# Reading a Binder Interface on an Ester Cyclase

What should a binder do with a phenylalanine that sits on a loop, in reach of its helices? That aromatic ring is the most distinctive feature of this site on an ester cyclase from Streptomyces, and the questions below keep returning to it.

Target sequence: MSNWRSTCLPRTSNPPPTCTRLADEYVKLVNLRDLDALFALYAPDFRNHAADGTATGLEETRAVLASFLDAVPDFAATPVRVVAEDDWFAISFILTGTNTGPFNGTPATGRSIKVLELRMFKVADGKLTEHWGLIDLATLFAQLQS

The ring belongs to target residue F103. Around it lie more greasy target residues, including F68, F141 and L144, and a polar fringe that includes N48, N104 and T106. The binder is a small protein of three helices.

Starting binder sequence: MTKEELRERAEEASRKFTPDPLSIERVTELAIEAYEERRREGGGDDEEADMKLINSASIVVALNNI

Computed backbone of the complex, before any changes:
């Protein structure tokens, strides 16, 4: 052993085919807005985690997405980077769309959004089991006011 | 509406889309800041503008909780 690079080189494992396949299907289905197909990727005991340690389940997550898509029917999530390892993947998205539909019973703002979002999913038994997400709330709010 | 009423309504609307008190607090603060800025710039009562702030807060927390 003559240099440190030999001892630090590489764990060259690719992510499992199931994890990579689920990431590809997620990106496809979230942009198709087919909620039945999209949520078929999710485990029944799926947990969507918040920063304070609380979590919501599959039905709550589906209902929130449905309400959001009613408000922003041209919503698109354009992947920028994907990272997968073992039993998880993360994707950075550029999220775009225009609030042309009513939301929670209130009229549309007519404003467009364009924000970066990071999403991470845990995978088990070929399903999405956990999710963490991060978006710049202040930027998104400001876009809806402009 | 009053600032206190705006706060309450923004929190209530946001709770429909997330149980997360940190997200609710953050978007409510954004709505209050915008409300205060509008008034400092000479804006008067404007129910449509106030409702827009409340609606924007709820849209933001909804996207954050998907």
């Amino acid at each position: 052993m003559s240099n440190w690079r030999s001892t630090c080189l590489p764990r060259t494992s690719n992510p499992p085919p199931t994890c990579t396949r689920l990431a590809d299907e997620y990106v496809k289905l979230v942009n198709l807005r087919d909620l039945d197909a999209l949520f078929a990727l999710y485990a029944p005991d799926f947990r969507n985690h918040a920063a304070d340690g609380t979590a919501t389940g599959l039905e709550e997550t589906r209902a929130v997405l449905a309400s959001f898509l009613d408000a922003v029917p041209d919503f698109a999530a354009t992947p920028v980077r994907v990272v997968a390892e073992d039993d998880w993947f993360a994707i950075s998205f550029i999220l775009t769309g225009t609030n042309t539909g009513p939301f929670n019973g209130t009229p549309a703002t007519g404003r467009s959004i364009k924000v970066l979002e990071l999403r991470m999913f845990k995978v088990a038994d070929g399903k999405l089991t956990e999710h963490w997400g991060l978006i710049d709330l202040a930027t998104l709010f400001a876009q809806l006011q402009s | 509406m009053t600032k206190e009423e705006l706060r309450e309504r923004a929190e209530e609307a946001s709770r429909k889309f997330t149980p997360d008190p940190l997200s609710i607090e953050r978007v409510t603060e954004l709505a209050i800041e915008a409300y205060e800025e509008r008034r400092r710039e000479g804006g008067g009562d404007d129910e449509e503008a106030d409702m827009k702030l409340i609606n924007s807060a709820s849209i933001v927390v909804a996207l954050n909780n998907i």

In the starting complex, binder residues F17, S58, I59 and A62 all touch F103. Structures and shifts in binding alike are computed here, not measured at the bench. Each variant is compared with the incumbent, the best design so far, and replaces it only if it is predicted to do better.

## Helix 3 between F141 and F103

What happens if a small polar residue on helix 3 becomes a longer one? The variant is S56→Q. In the incumbent, here the starting design, S56 rests against target F141 and L144 and hydrogen-bonds to target Q145.

Result: the variant is predicted to bind far more weakly, so the incumbent stays. Q56 still touches F141 and L144 and now lies against Q145, but the hydrogen bond is gone, as is one from binder K16 to target N104. The longer side chain is probably too big for this spot.

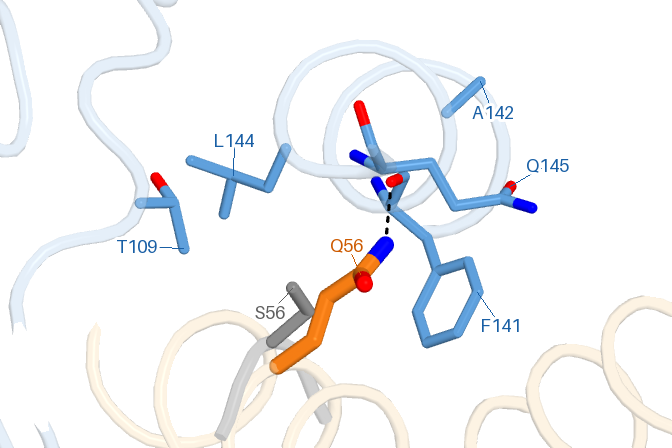
Close-up of S56→Q, with the old side chain gray, the new one orange and target residues, including F141, L144 and Q145, blue. Throughout, dashed lines are the polar contacts of just the one model drawn; some don't hold up in repeat predictions, and the text doesn't count them.

Does the shape of a greasy side chain matter one turn further along? The variant is I59→L, also on helix 3. I59 packs against target F68, N99, F103 and L144.

Result: predicted affinity is higher, and this variant becomes the incumbent. L59 touches the same four target residues, while binder F17 loses its contact with V64. The contact list doesn't explain the gain; leucine's different branching may simply fit better.

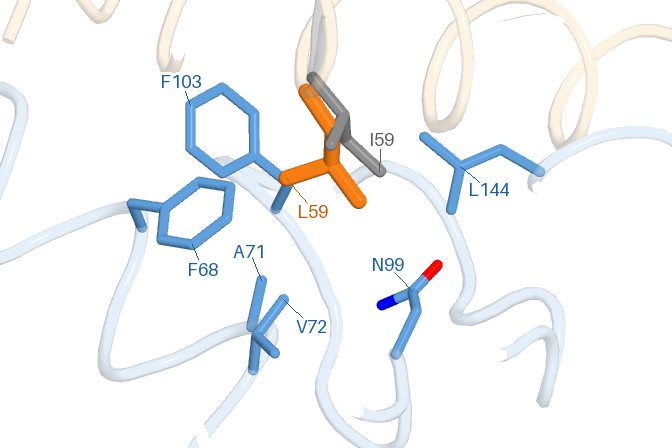
Close-up of I59→L beside target F68, N99, F103 and L144.

Can a tiny residue near F103 be traded for a large greasy one? The variant is A62→I, on helix 3, where A62 touches only F103.

Result: the swap falls far behind in the prediction, and the incumbent holds. I62 gains contacts with V64 and F68 and keeps F103, yet neighbouring L63 lets go of F75 and L95. The added bulk probably crowds a tight spot, so more contacts don't mean a better fit.

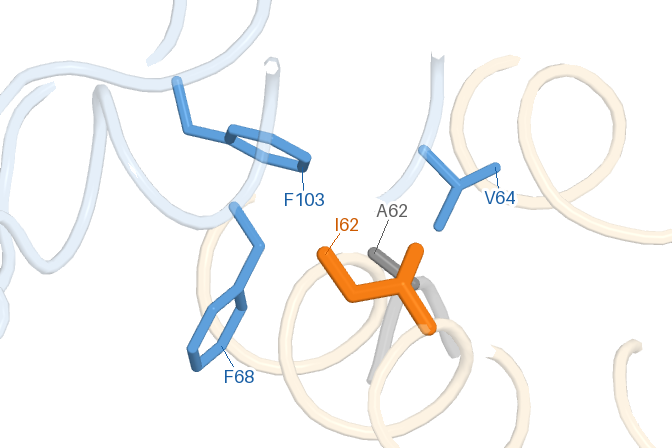
Close-up of A62→I with target V64, F68 and F103.

## The loop before helix 2, and the helices beside it

Does the negative charge at D20 matter? The variant is D20→N, in the loop leading into helix 2. In the incumbent's pose D20 only grazes target T54, and the acidic target residue D52 is in the same area.

Result: the two designs are level in the prediction, and the incumbent is kept. N20 now rests on A50, F17 regains V64, and binder M51 reaches T106. Since removing the charge changes so little, it probably counts for little here.

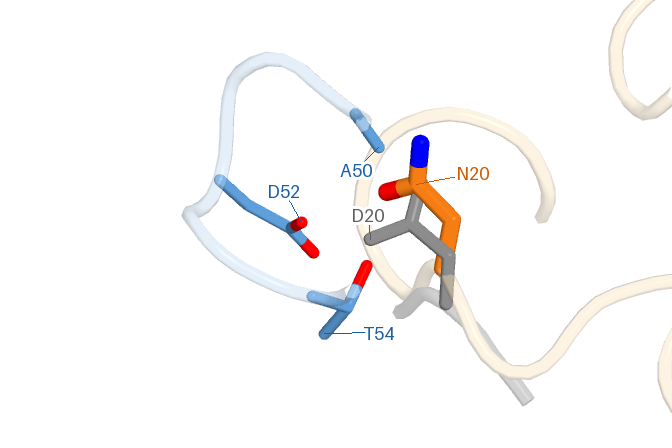
Close-up of D20→N, the old binder laid onto the new pose, with target A50, D52 and T54.

What if helix 3 becomes greasier at three places together? The variant is E48→I/S56→V/S58→W. E48 makes only slight contact with target P107, S56 packs on F141 and L144 and hydrogen-bonds to the backbone of L144, and S58 touches F103.

Result: the variant underperforms in silico, and the incumbent stays. V56 and W58 keep their packing partners, but the bond from position 56 is lost, and binder N55 loses its hydrogen bond and packing at T106. Valine can't replace serine's side-chain hydrogen bond, which may contribute, though the three swaps can't be separated.

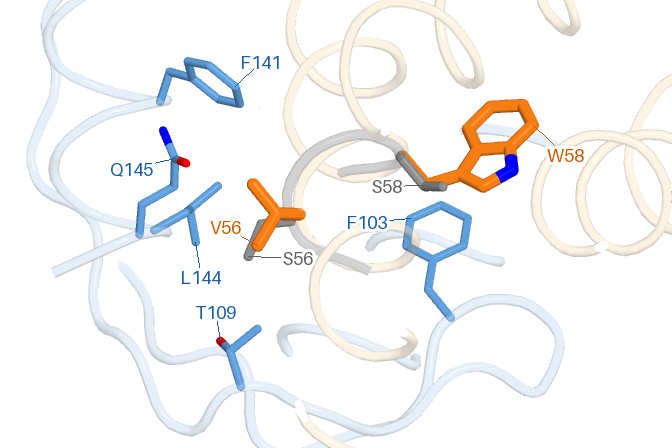
Close-up of S56→V and S58→W with target F103, F141, L144 and Q145.

Can helix 3 take a proline? The variant is R26→Q/A57→P. R26, on helix 2, lies at the edge of contact with target L137; A57, on helix 3, packs on F141.

Result: the model rates this variant far less likely to bind, and the incumbent remains. Neither new residue can be placed reliably, so contacts can't explain the drop. Proline tends to disrupt a helix, which makes it a plausible culprit, but the pair was tested only together.

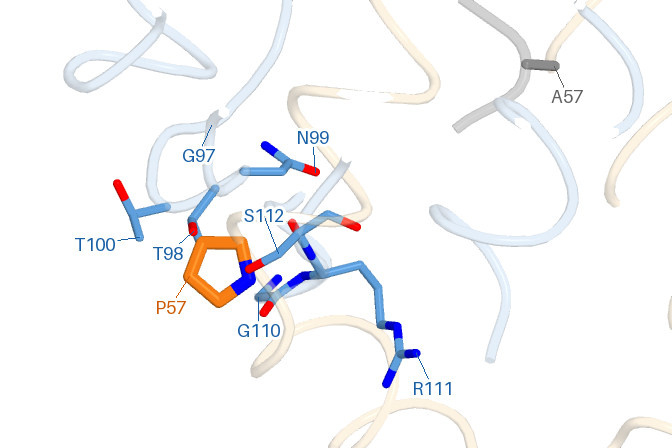
Close-up of A57→P, the variant laid onto the earlier design's pose, with target residues including N99, T100 and G110.

What if three greasy contacts change, two of them to polar or charged residues? The variant is F17→H/L30→R/L59→V. F17, on helix 1, packs on F103; L30, on helix 2, packs on F141; L59 covers F68, N99, F103 and L144.

Result: predicted affinity is lower, and the incumbent stands. H17 gains a hydrogen bond to N104 and a contact with V64, and R30 reaches A138 as well as F141, but V59 no longer touches N99. One likely cost is losing greasy surface, though no single swap can be blamed.

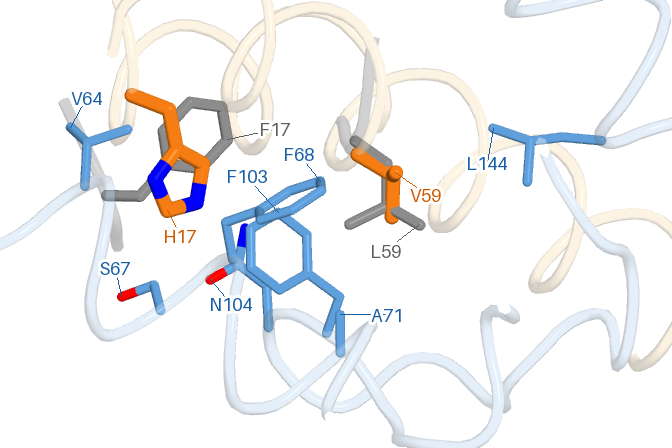
Close-up of L59→V and F17→H with target V64, F68, F103, N104 and L144.

## Around F141 and the T106 loop

Is there room for more bulk beside F141? The variant is A57→I, changing helix 3 at a residue that packs on F141.

Result: it is predicted to bind far more weakly, leaving the incumbent in place. I57 still packs on F141, but binder K52 drops its contact with T109. The larger side chain probably can't be housed without strain.

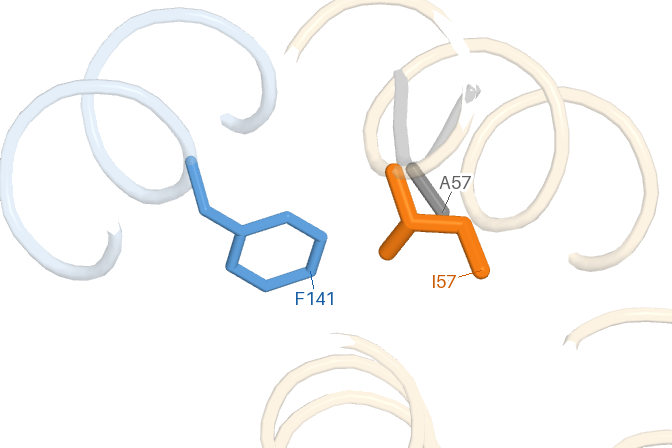
Close-up of A57→I beside target F141.

Does helix 2 need a greasy residue facing F141? The variant is L30→T, at a leucine that packs on that ring.

Result: the variant comes out far behind in the prediction, and the incumbent stays. T30 still meets F141, and F17 and M51 even pick up V64 and T106. Threonine is smaller and more polar than leucine, so it probably buries less greasy surface.

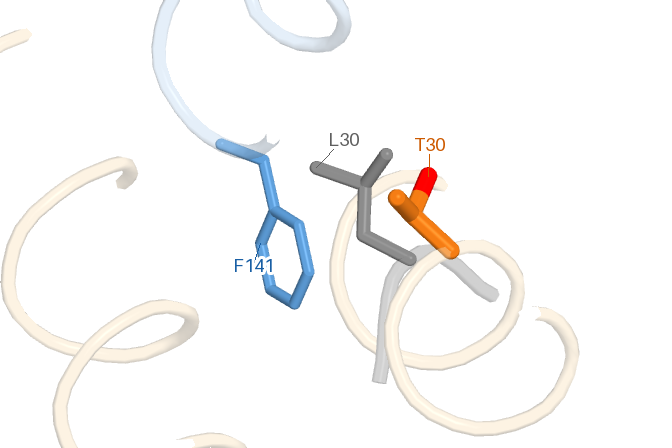
Close-up of L30→T, the old binder laid onto the new pose, with target F141.

Could an aromatic residue serve at the T106 loop? The variant is N55→W on helix 3. The N55 side chain hydrogen-bonds to T106 and to the backbone of T106 and P107, and it also packs on T109.

Result: predicted affinity is far lower, and the incumbent is retained. W55 has no reliable position in the model, so its contacts are unknown. Tryptophan is much larger and lacks asparagine's amide, so it probably can't stand in for that bonding.

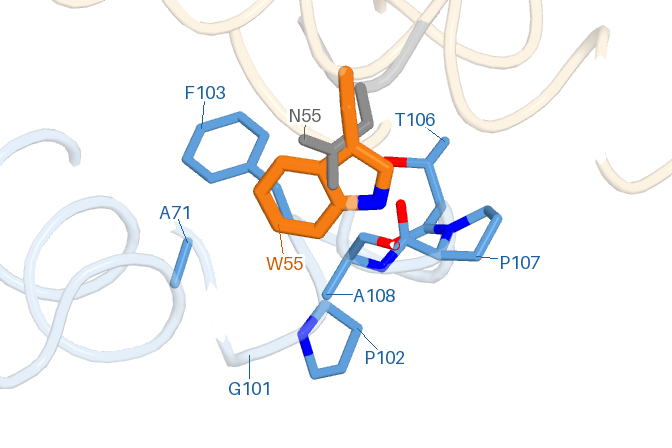
Close-up of N55→W, the variant laid onto the earlier design's pose, with target F103, T106 and P107.

## The polar fringe at N104 and N48

What do two small hydroxyl-bearing residues do? The variant is A13→S/V60→T. A13, on helix 1, sits at the margin of N104 and T106; V60, on helix 3, packs on L137, L140 and F141.

Result: the pair outperforms the incumbent in silico and takes its place. S13 hydrogen-bonds to N104, while T60 keeps L137 and L140 but gives up F141. Elsewhere, M51 reaches T106 and N55 bonds to N99. The new bond at N104 is a reasonable candidate for the gain, but the swaps weren't tested apart.

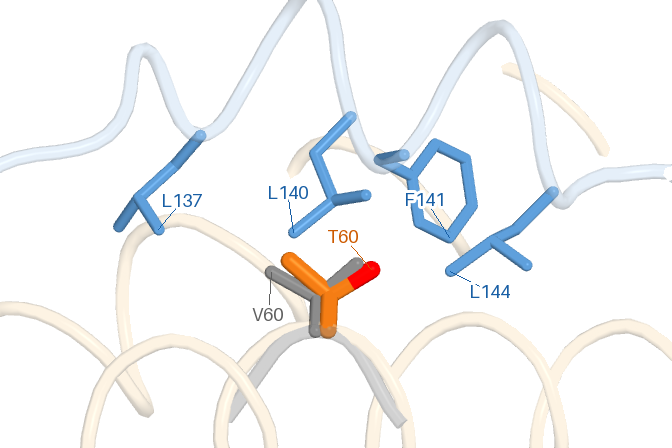
Close-up of V60→T with target L137, L140, F141 and L144.

Would other polar side chains serve as well? The variant is S13→N/M51→H/N65→Q. S13 hydrogen-bonds to N104; M51, on helix 3, packs on T106 and P107; N65, near the end of helix 3, bonds to N48 through both its backbone and its side chain.

Result: the variant is less likely to bind, by the model, and the incumbent stays. N13 loses the bond to N104, H51 keeps only P107, and Q65 keeps its backbone bond to N48 while its side chain turns to T56. The lost polar contacts may matter, but blame can't be divided among the three.

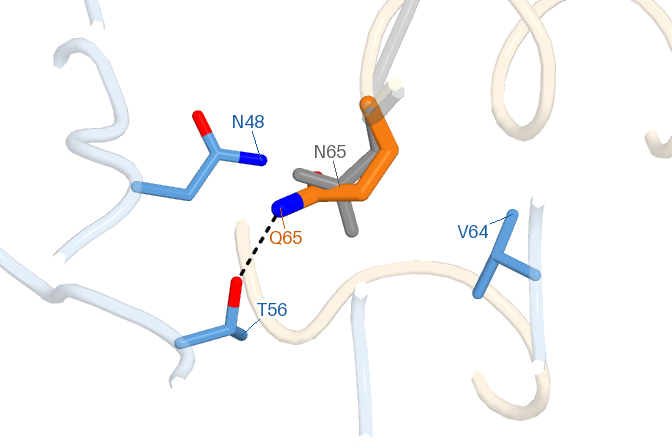
Close-up of N65→Q with target N48, T56 and V64.

What if three side chains are trimmed? The variant is I32→V/S56→A/N64→A. I32, on helix 2, has no steady target contact; S56 packs on F141, L144 and Q145 and bonds to the backbone of L144; N64, on helix 3, packs on L137.

Result: this variant is predicted to bind more tightly and becomes the incumbent. A56 keeps all three packing partners without the hydrogen bond, A64 makes only marginal contact with I135 and L137, and L53 gains Q145. A small, greasy residue may suit position 56, but the trio shares the credit.

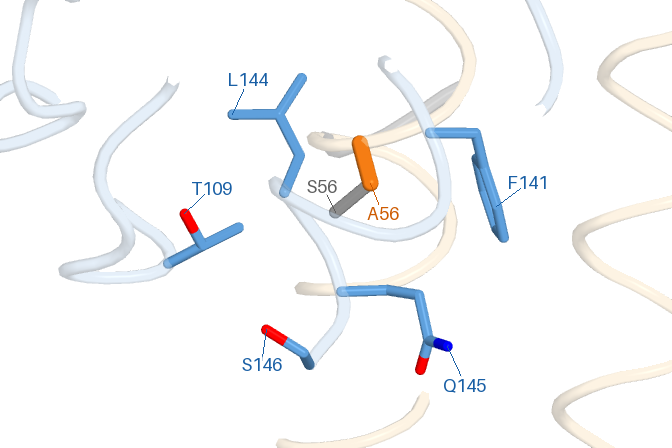
Close-up of S56→A with target F141, L144 and Q145.

## The tail and the outer contacts

Does the tail prefer one greasy shape? The variant is I66→L, at the binder's last residue. I66 packs on V64, L65 and F68, and its backbone hydrogen-bonds to R119.

Result: the prediction barely separates the two, and the incumbent is kept. L66 holds the same packing and adds a backbone bond to H131, while L53 loses Q145. The two side chains are similar in size and greasiness, which probably explains the tie.

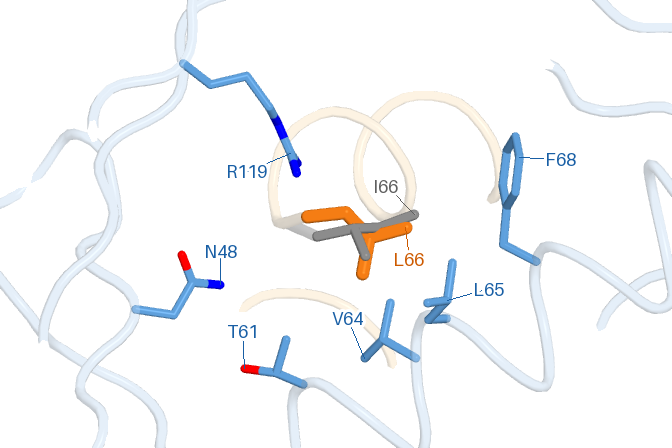
Close-up of I66→L with target V64, L65, F68 and R119.

Can the outer edge near Q145 become more polar? The variant is R38→S/L53→Q. R38, on helix 2, makes only faint contact with Q145, while L53, on helix 3, packs on it.

Result: the variant trails far behind in the prediction, and the incumbent stays. S38 has no steady contact, Q53 only skims F141, and S13 loses its bond to N104. Trading greasy leucine for polar glutamine may weaken the packing, but the pair leaves that unproven.

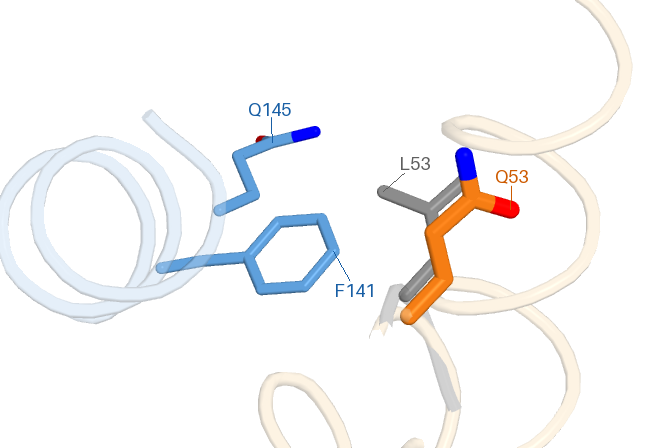
Close-up of L53→Q with target F141 and Q145.

Could longer polar side chains reach further at D20 and N65? The variant is D20→Q/N65→R. D20 packs on A50, close to the like-charged D52; N65 makes its paired bonds to N48.

Result: predicted affinity drops sharply, and the incumbent holds. Q20 has no steady contact; R65 keeps the backbone bond to N48 but sends its side chain to T54. S13 loses N104, and F17 loses both F103 and N104. Arginine's size and charge may fit poorly beside N48, though the swaps were made together.

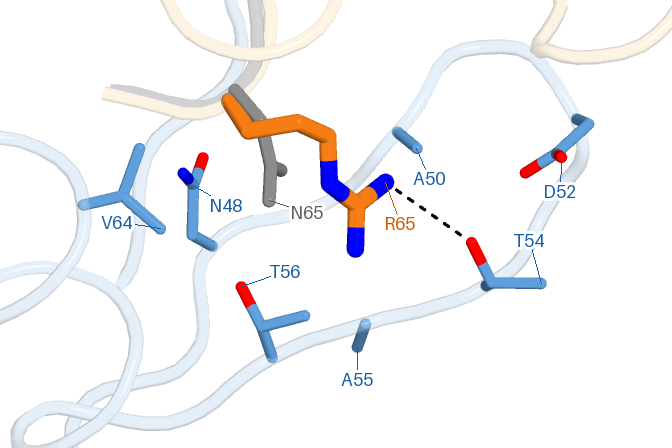
Close-up of N65→R with target N48, T54 and T56.

The overall best is therefore the variant that brought in V32, A56 and A64, on top of L59, S13 and T60. It is predicted to bind far more tightly than the starting design.

Final binder sequence: MTKEELRERAEESSRKFTPDPLSIERVTELAVEAYEERRREGGGDDEEADMKLINAASLTVALANI

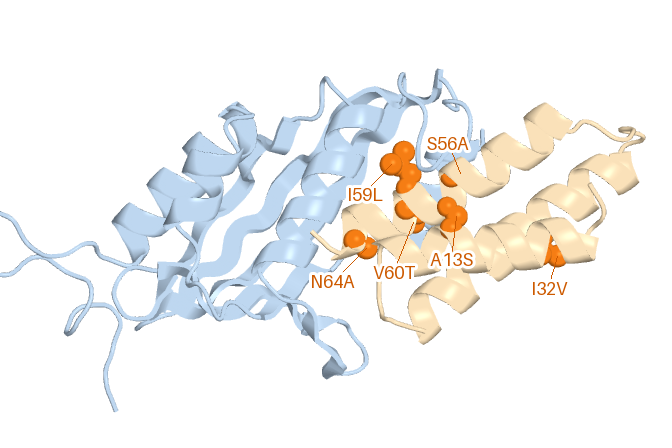
The whole final complex, with the target pale blue, the binder pale orange and the side chains that differ from the start shown as orange spheres.

## What this target wants from a binder

The predictions favor a helix 3 that is greasy where it meets F68, F103 and L144, but slim where space is short. Position 59 favors leucine over isoleucine. Positions 57 and 62 favor alanine, since isoleucine alone costs a great deal at either one. Position 56 also seems to want a small residue: glutamine alone does far worse, while alanine appears in a winning trio.

On helix 2, position 30 favors leucine against F141; threonine alone is far worse, and arginine appears only in a losing set. F17, M51 and L53 are best kept, though their replacements were tested only in company.

At the polar fringe, N55 suits the T106 loop, and tryptophan is a poor substitute. N65 looks well matched to N48, and S13 to N104, but both lessons rest on combined swaps. T60 likewise shares its credit with S13. Position 20 accepts aspartate or asparagine equally, and position 66 isoleucine or leucine.

What the predictions advise against is bulk at the alanine positions, polar residues in place of L30, and counting contacts as if each were a gain. Several losing variants touch more of the target than the design they failed to replace.